The target was the Mor transcription activator domain-containing protein from Acetobacteraceae.

Target sequence: MNILPPAQIDWIVADVGEDMALSFVESACGRRIWVPREWRGSDLAMTYGEDIARCLSSHYGGEYIKIPICRAWRILMYRKMGLCIDDIAHRAGADRSWVKKVLANGPYIPPPQQANYRNDPAQLPLF

Starting minibinder sequence: NGVTLEELLAMSEEEFKANMQAFSERWVRENFPGITDPEAKEDAEDLLFYTLVGAYPEYQRAAAQ

Backbone model:
């Protein structure tokens, strides 16, 4: 319960769980996807699985939707999964500098077993 | 900020998230209008969103429960 998904995909996470939502976004991000009203037997279900197809059809049946990139969320998820910076950067499609910026400012803080972060990375960066 | 202390203290987790998302989108739109690439725009908005969420220790305490 430590990483808030962005609003564009939080309804997917709530329906199918973090792991399946992550896999879906990784495969579909940046694409416009036709969502049929009937998901059973659809190309959507064959491509992304029945749980994803059911979820999408219940919210957007009969519409095209664009799947967001969610790069910051994916970076935080990869960190939670234990990937090193280089693997996170590769998998997220971002350079190391951007990955470090997200990790320094993201809210997910896996509790280390002992002495840990004392500093909140809470200083608001003003753009 | 467009949010008063009283409003912040009264917010549910979902209201807080929605306010930070909306603020981040507005901030990037108003202060970086030159970002035309939709992916770069989303990246900037999301970075700001997670920065703002991380800046509020009371939210972090509630989320860690």
């Amino acid at each position: 319960m430590n990483i808030l998904p962005p609003a564009q995909i939080d309804w997917i996470v709530a329906d199918v769980g973090e792991d399946m939502a992550l896999s879906f976004v990784e495969s579909a991000c940046g694409r416009r996807i036709w969502v049929p009203r009937e998901w059973r037997g659809s190309d959507l279900a064959m491509t992304y699985g029945e749980d994803i197809a059911r979820c999408l059809s219940s919210h957007y049946g009969g519409e095209y939707i664009k799947i967001p990139i969610c790069r910051a969320w994916r970076i935080l998820m990869y960190r939670k999964m234990g990937l090193c910076i280089d693997d996170i950067a590769h998998r997220a499609g971002a350079d190391r500098s951007w990955v470090k910026k997200v990790l320094a400012n993201g809210p997910y803080i896996p509790p280390p077993q002992q002495a840990n972060y004392r500093n909140d990375p809470a200083q608001l960066p003003l753009f | 900020n467009g949010v008063t202390l009283e409003e912040l203290l009264a917010m549910s987790e979902e209201e807080f998230k929605a306010n930070m998302q909306a603020f981040s989108e507005r901030w990037v739109r108003e202060n970086f209008p030159g970002i035309t690439d939709p992916e770069a725009k989303e990246d900037a908005e999301d970075l700001l969103f997670y920065t703002l969420v991380g800046a509020y220790p009371e939210y972090q305490r509630a989320a860690a429960q």

All structures and outcomes here were computed, so each gain or loss describes the predicted quality of an interface, untested by experiment.

## Step 1: Val3 and Ser12

Prolines in place of the binder's Val3 and Ser12 gave a large predicted gain over the starting design. Neither loop position held a steady contact with the target, before or after, but the binder settled differently. Its Met20 now met target Leu4, and its Phe49 met target Leu4 and Pro5. Binder Lys17 lost a salt bridge to target Asp10, while binder Leu48 and Thr51 drew away from target Phe127 and Asn105.

Proline restricts the backbone, so stiffer loops may have favored the new placement, though neither replacement was tested alone. This variant became the baseline, the design against which the next was judged.

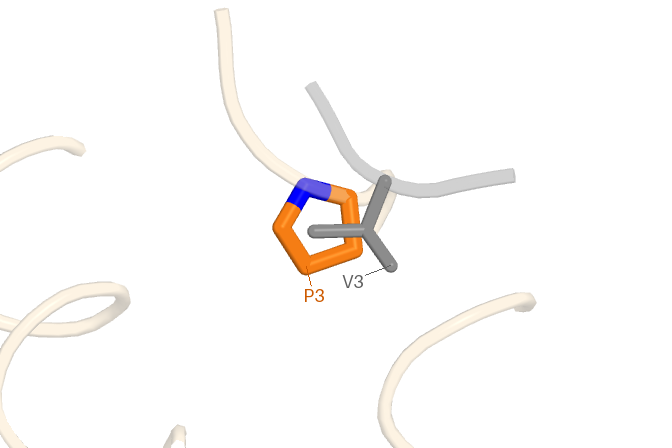
Proline in place of binder Val3, with no target residue near enough to draw; close-ups show old side chains in gray, new ones in orange and target residues in blue. These views use one predicted model apiece and draw its polar contacts as dashes; the text goes by what most predictions agree on, which may be fewer bonds.

## Step 2: Met20 and Gly54

A predicted gain followed from leucine in place of Met20 and arginine in place of Gly54. Leu20 only grazed target Leu4, against which methionine had rested. Where glycine had offered no lasting contact, Arg54 lay against target Gly106 and hydrogen-bonded to the backbone of Ala104 and Gly106. The binder also shifted, bringing its Gln21 to the backbone of target Ala7 and taking its Phe49 off target Pro5.

Arginine suits the exposed carbonyls at the end of a helix, a plausible source of the gain, although Leu20 may have contributed. Both replacements were carried forward.

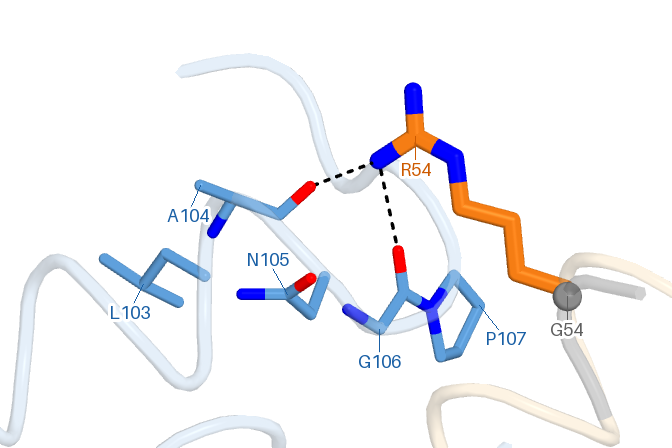
Arginine in place of binder Gly54, beside target residues Leu103 to Pro107.

## Step 3: Tyr50

Histidine in place of Tyr50 caused a large predicted loss. The tyrosine had nestled among target Ile3, Ala72, Trp73, Leu76 and Pro107 while hydrogen-bonding to the backbone of Leu4. The histidine variant could not be placed reliably on the target. Its smaller, more polar ring probably could not both fill this largely nonpolar pocket and reach the backbone. Tyr50 stayed.

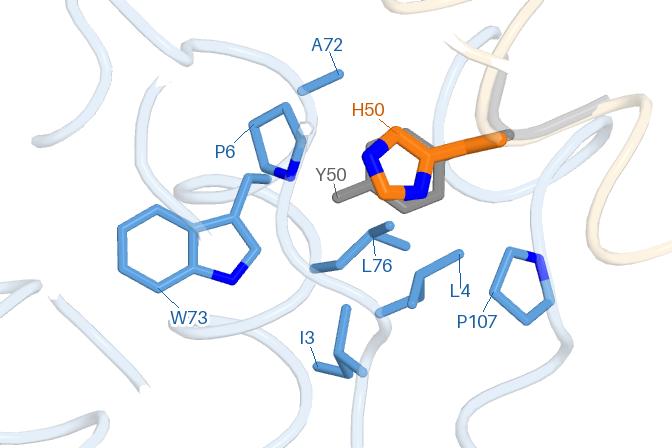
Histidine in place of binder Tyr50, overlaid on the baseline pose among target Ile3, Leu4, Ala72, Trp73, Leu76 and Pro107.

## Step 4: Phe49

Tyrosine in place of Phe49 produced a predicted gain. Phenylalanine had lain against target Leu4 and Pro6. Tyrosine kept both contacts, added Pro5 and formed a hydrogen bond to that residue's backbone, although binder Gln21 lost its bond to target Ala7. The added hydroxyl apparently secured a ring that already fitted this proline-rich loop. Tyr49 joined the baseline.

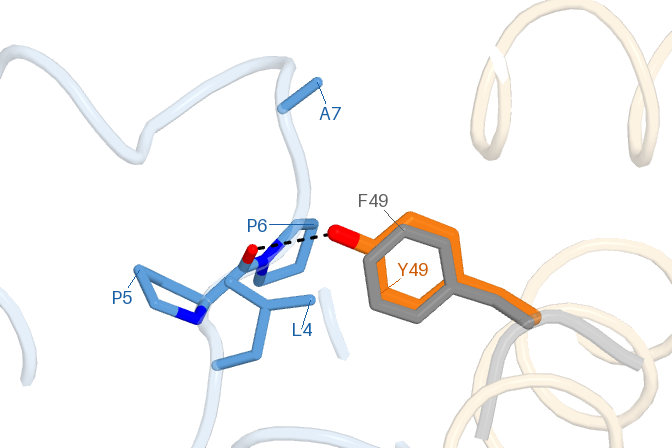
Tyrosine in place of binder Phe49, alongside target Leu4, Pro5, Pro6 and Ala7.

## Step 5: Gln21 and Tyr50

With histidine in place of Gln21 and leucine in place of Tyr50, the result was a large predicted loss. Position 21 exchanged contact with target Ala7 for packing and a hydrogen bond at Gln8. Leu50 retained target Leu76 and met Val102, Asn105 and Gly106, but gave up Ala72, Trp73, Pro107 and the bond to Leu4. Binder Arg54 also let go of target Gly106.

Together with step 3, this suggested that the pocket needed tyrosine's ring and hydroxyl, though His21 may have shared the cost. Neither replacement was kept.

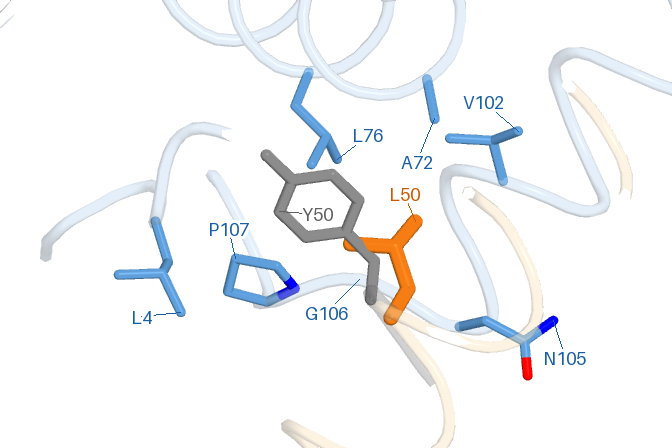
Leucine in place of binder Tyr50, with target residues including Leu4, Leu76, Val102, Asn105 and Gly106.

## Step 6: Asp43 and Leu47

Phenylalanine in place of Asp43, combined with tyrosine in place of Leu47, led to a large predicted loss. Asp43 had formed a salt bridge with target Arg71 and touched Trp98, while Leu47 had fitted against target Trp98, Lys101 and Val102. No dependable arrangement emerged for the variant. Either the missing charge or crowding by the new rings could have been responsible, and the baseline stood.

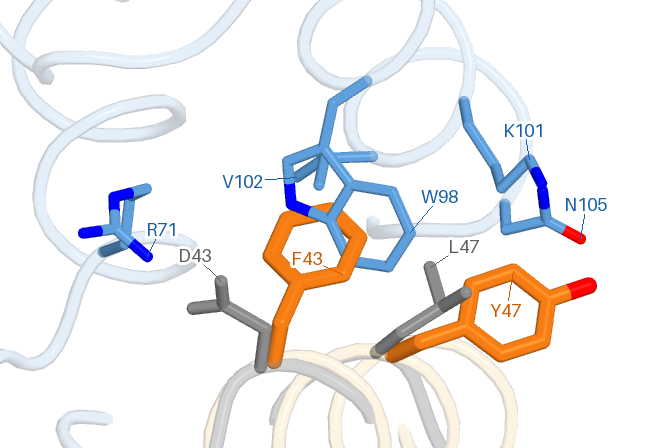
Phenylalanine and tyrosine in place of binder Asp43 and Leu47, overlaid on the baseline pose near target Arg71, Trp98, Lys101 and Val102.

## Step 7: Glu42 and Thr51

Proline in place of Glu42 and serine in place of Thr51 brought a large predicted loss. Glu42 had lain along target Pro68 and Ile69 and hydrogen-bonded to the backbone of Ile69 and Cys70; proline kept none of this. Position 51 remained marginal, brushing target Asn105 and now Leu124. The likelier cause was therefore the proline, which removed a polar anchor and may have strained the binder's third helix. Both were dropped.

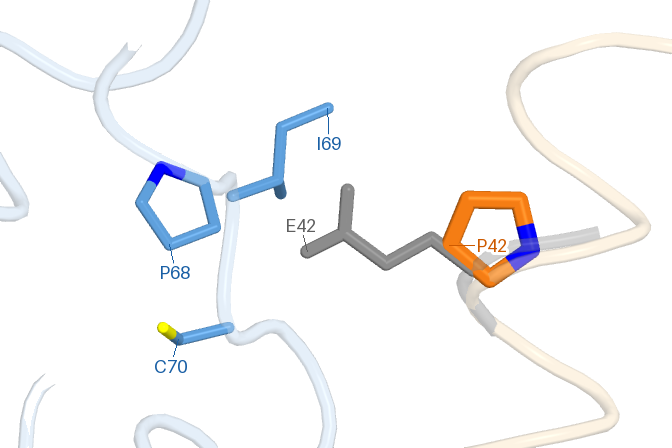
Proline in place of binder Glu42, opposite target Pro68, Ile69 and Cys70.

## Step 8: Glu39 and Tyr49

Pairing glutamine in place of Glu39 with tryptophan in place of Tyr49 gave a large predicted loss. Gln39 still touched target Ile69, but the salt bridge to target Arg71 became a hydrogen bond. Trp49 kept target Leu4 and Pro6 while losing both packing and bonding at Pro5. Each replacement thus gave up a specific polar interaction, and either might have accounted for the result. The baseline was retained.

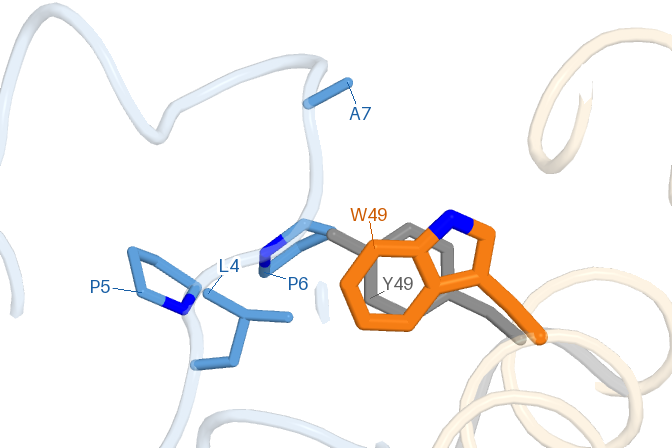
Tryptophan in place of binder Tyr49, next to target residues Leu4 to Ala7.

## Step 9: Glu42 and Asp46

Tryptophans in place of Glu42 and Asp46 resulted in a large predicted loss. Glu42 had gripped the target backbone at Ile69 and Cys70, and Asp46 had only skimmed target Cys70, Arg71 and Ala72. The variant's position on the target was too uncertain to assign contacts. Tryptophan cannot accept hydrogen bonds as a carboxylate does, and two such rings were probably too bulky here. Neither was adopted.

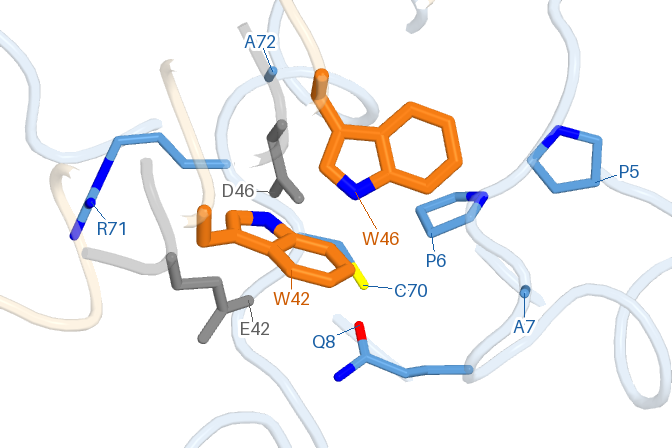
Tryptophans in place of binder Glu42 and Asp46, with target Pro5 to Gln8 and Cys70 to Ala72.

## Step 10: Glu42 and Val53

Glutamine in place of Glu42 and glutamate in place of Val53 incurred a large predicted loss. The binder moved, and Gln42 made only glancing contact with target Pro68, Ile69 and Cys70, without the earlier backbone bonds. Position 53 left target Pro107 for Leu4. A neutral amide may have held the loop less well, or a new charge may have sat poorly beside nonpolar residues. The baseline kept Glu42 and Val53.

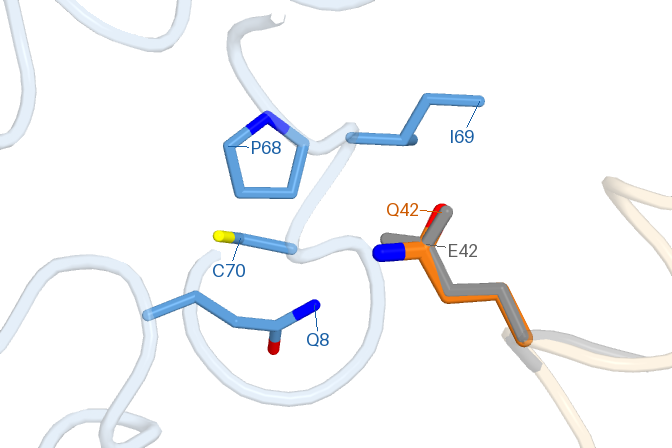
Glutamine in place of binder Glu42, with the baseline binder overlaid on the new pose near target Gln8, Pro68, Ile69 and Cys70.

## Step 11: Tyr49

Methionine in place of Tyr49 registered a predicted loss. The packing along target Leu4, Pro5 and Pro6 disappeared with the backbone bond, leaving a faint touch on Gln8. The binder repositioned and found other contacts, including a hydrogen bond from its Thr51 to target Asn105, but these apparently did not compensate. A flexible chain seemed a poor substitute for the hydroxyl-bearing ring, and Tyr49 remained.

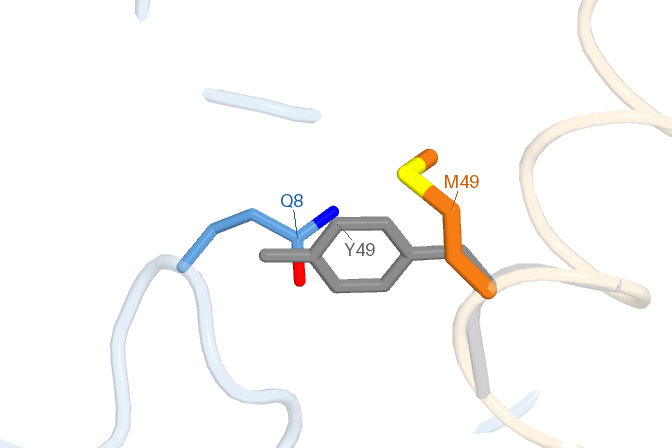
Methionine in place of binder Tyr49, with the baseline binder overlaid on the new pose beside target Gln8.

## Step 12: Pro12 and Pro57

Serine in place of Pro12 and glutamate in place of Pro57 left the prediction essentially unchanged. Neither position engaged the target steadily in either form. Because this reversed half of step 1, it hinted that Pro3 had mattered more there, although Glu57 could have masked an effect. The baseline kept both prolines.

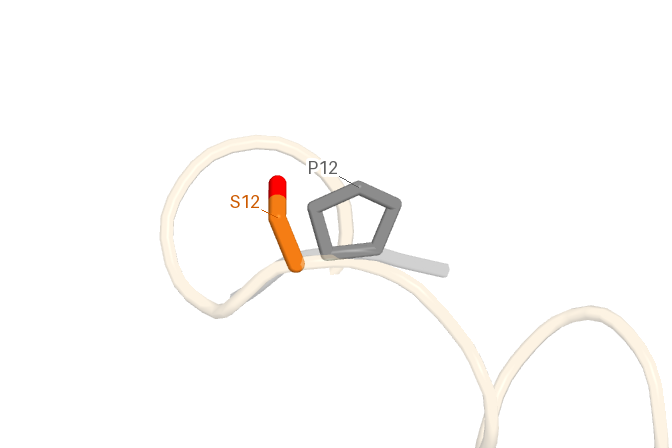
Serine in place of binder Pro12, with no target residue close enough to appear.

## Step 13: Leu20

For isoleucine in place of Leu20, the outcome was a predicted loss. Leucine had just reached target Leu4, and isoleucine made no lasting contact. So small a difference hardly explained the result; branching close to the backbone may have suited the binder's second helix less well. Leu20 was kept.

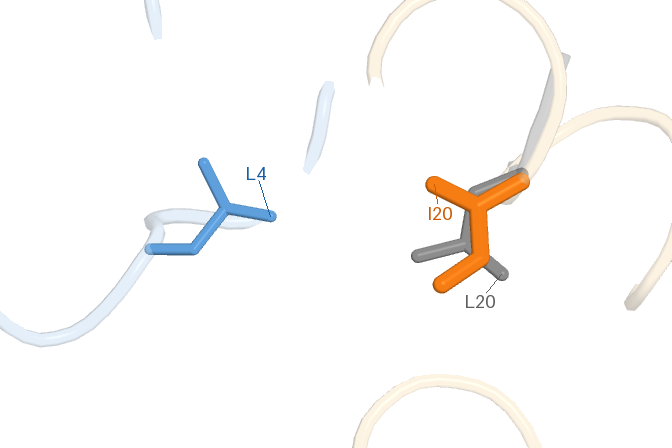
Isoleucine in place of binder Leu20, near target Leu4.

## Step 14: Val53

Leucine in place of Val53 came with a large predicted loss. Valine had rested on target Pro107, whereas the leucine variant yielded no trustworthy model of the complex. Since both residues are nonpolar, size or shape was the likely difficulty, perhaps because there was little room for a longer side chain. Val53 stayed in the baseline.

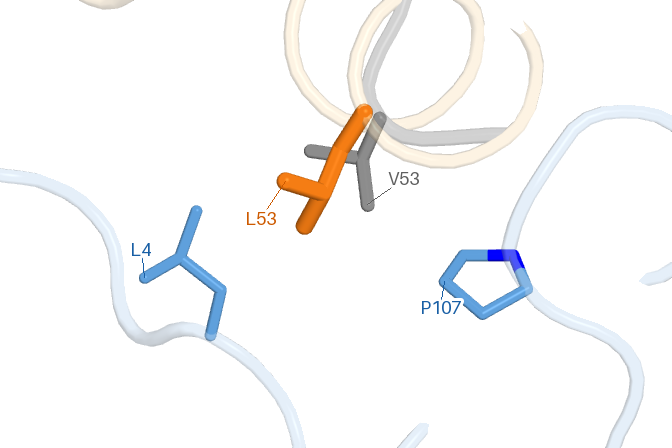
Leucine in place of binder Val53, overlaid on the baseline pose with target Leu4 and Pro107.

## Step 15: Tyr49 and Ala62

Phenylalanine in place of Tyr49 and arginine in place of Ala62 produced a large predicted loss. Phe49 still met target Leu4 and Pro6 but lost the contact and hydrogen bond at Pro5, undoing step 4. Position 62 had no steady partner before or after. The loss was greater than that earlier gain, so Arg62 may have added a cost that the contacts did not reveal. Neither replacement was carried forward.

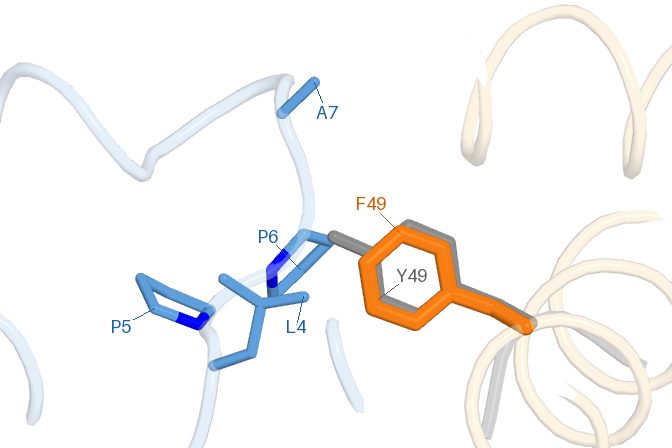
Phenylalanine in place of binder Tyr49, facing target Leu4, Pro5, Pro6 and Ala7.

## Step 16: Lys17 and Thr51

Glutamate in place of Lys17 and isoleucine in place of Thr51 yielded neither a predicted gain nor a loss of note. Position 17 touched target Leu4 with either charge, and Ile51 settled against target Asn105, which threonine had only brushed. Both positions appeared tolerant, unless their effects cancelled. The baseline did not change.

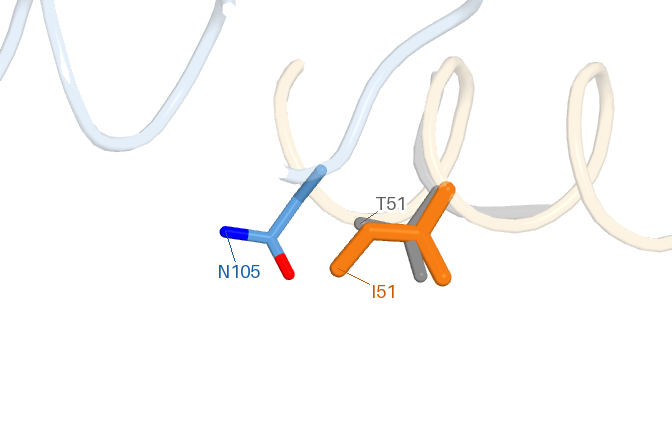
Isoleucine in place of binder Thr51, beside target Asn105.

## Step 17: Glu39 and Leu47

Aspartate in place of Glu39, together with proline in place of Leu47, gave a large predicted loss. In a shifted complex, the shorter Asp39 still touched target Ile69 but paired with Lys66 instead of Arg71. Pro47 kept target Trp98 and lost Lys101 and Val102. Reduced packing, a distorted helix and the rerouted salt bridge were all possible causes, and both replacements were set aside.

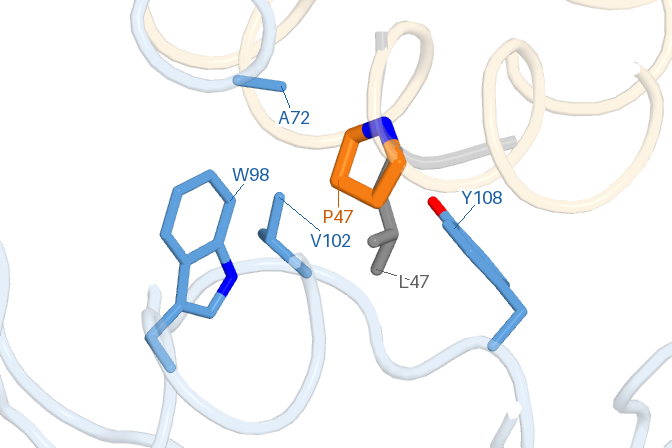
Proline in place of binder Leu47, with the baseline binder overlaid on the new pose near target Ala72, Trp98, Val102 and Tyr108.

## The resulting design

The best design was the baseline established in step 4, a large predicted gain over the start with a confidently modelled interface. It carried Pro3, Pro12, Leu20, Tyr49 and Arg54.

Final sequence: NGPTLEELLAMPEEEFKANLQAFSERWVRENFPGITDPEAKEDAEDLLYYTLVRAYPEYQRAAAQ

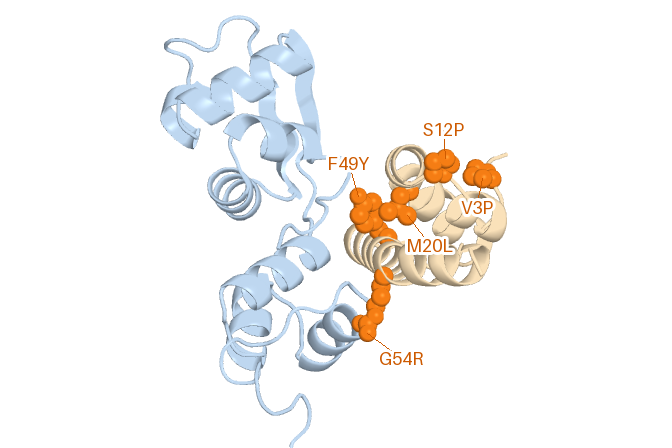
The whole final complex, with the target in pale blue, the binder in pale orange and the side chains that differ from the start as orange spheres.

## What the predictions favored

The binder's third helix carried most of the interface, and the predictions favored side chains that combined packing with hydrogen bonds to the target's backbone. Tyrosine was preferred at binder position 49, along target Leu4 to Pro6, and at position 50, in the pocket lined by target Ala72, Trp73, Leu76 and Pro107. Glutamate at 42 and arginine at 54 followed the same pattern, though their evidence came from paired replacements. With the same caveat, the predictions favored binder Glu39 and Asp43 around target Arg71, and binder Leu47 against target Trp98, Lys101 and Val102. Valine was preferred at binder position 53 and leucine at 20, and proline at 3 possibly helped from outside the interface.

Binder positions 12, 17, 51 and 57 seemed the most open to variation. The changes to avoid, by these predictions, were replacing either interface tyrosine, lengthening Val53, neutralizing the acids at 39, 42 and 43, and putting proline or bulky rings into the target-facing positions from 42 to 47.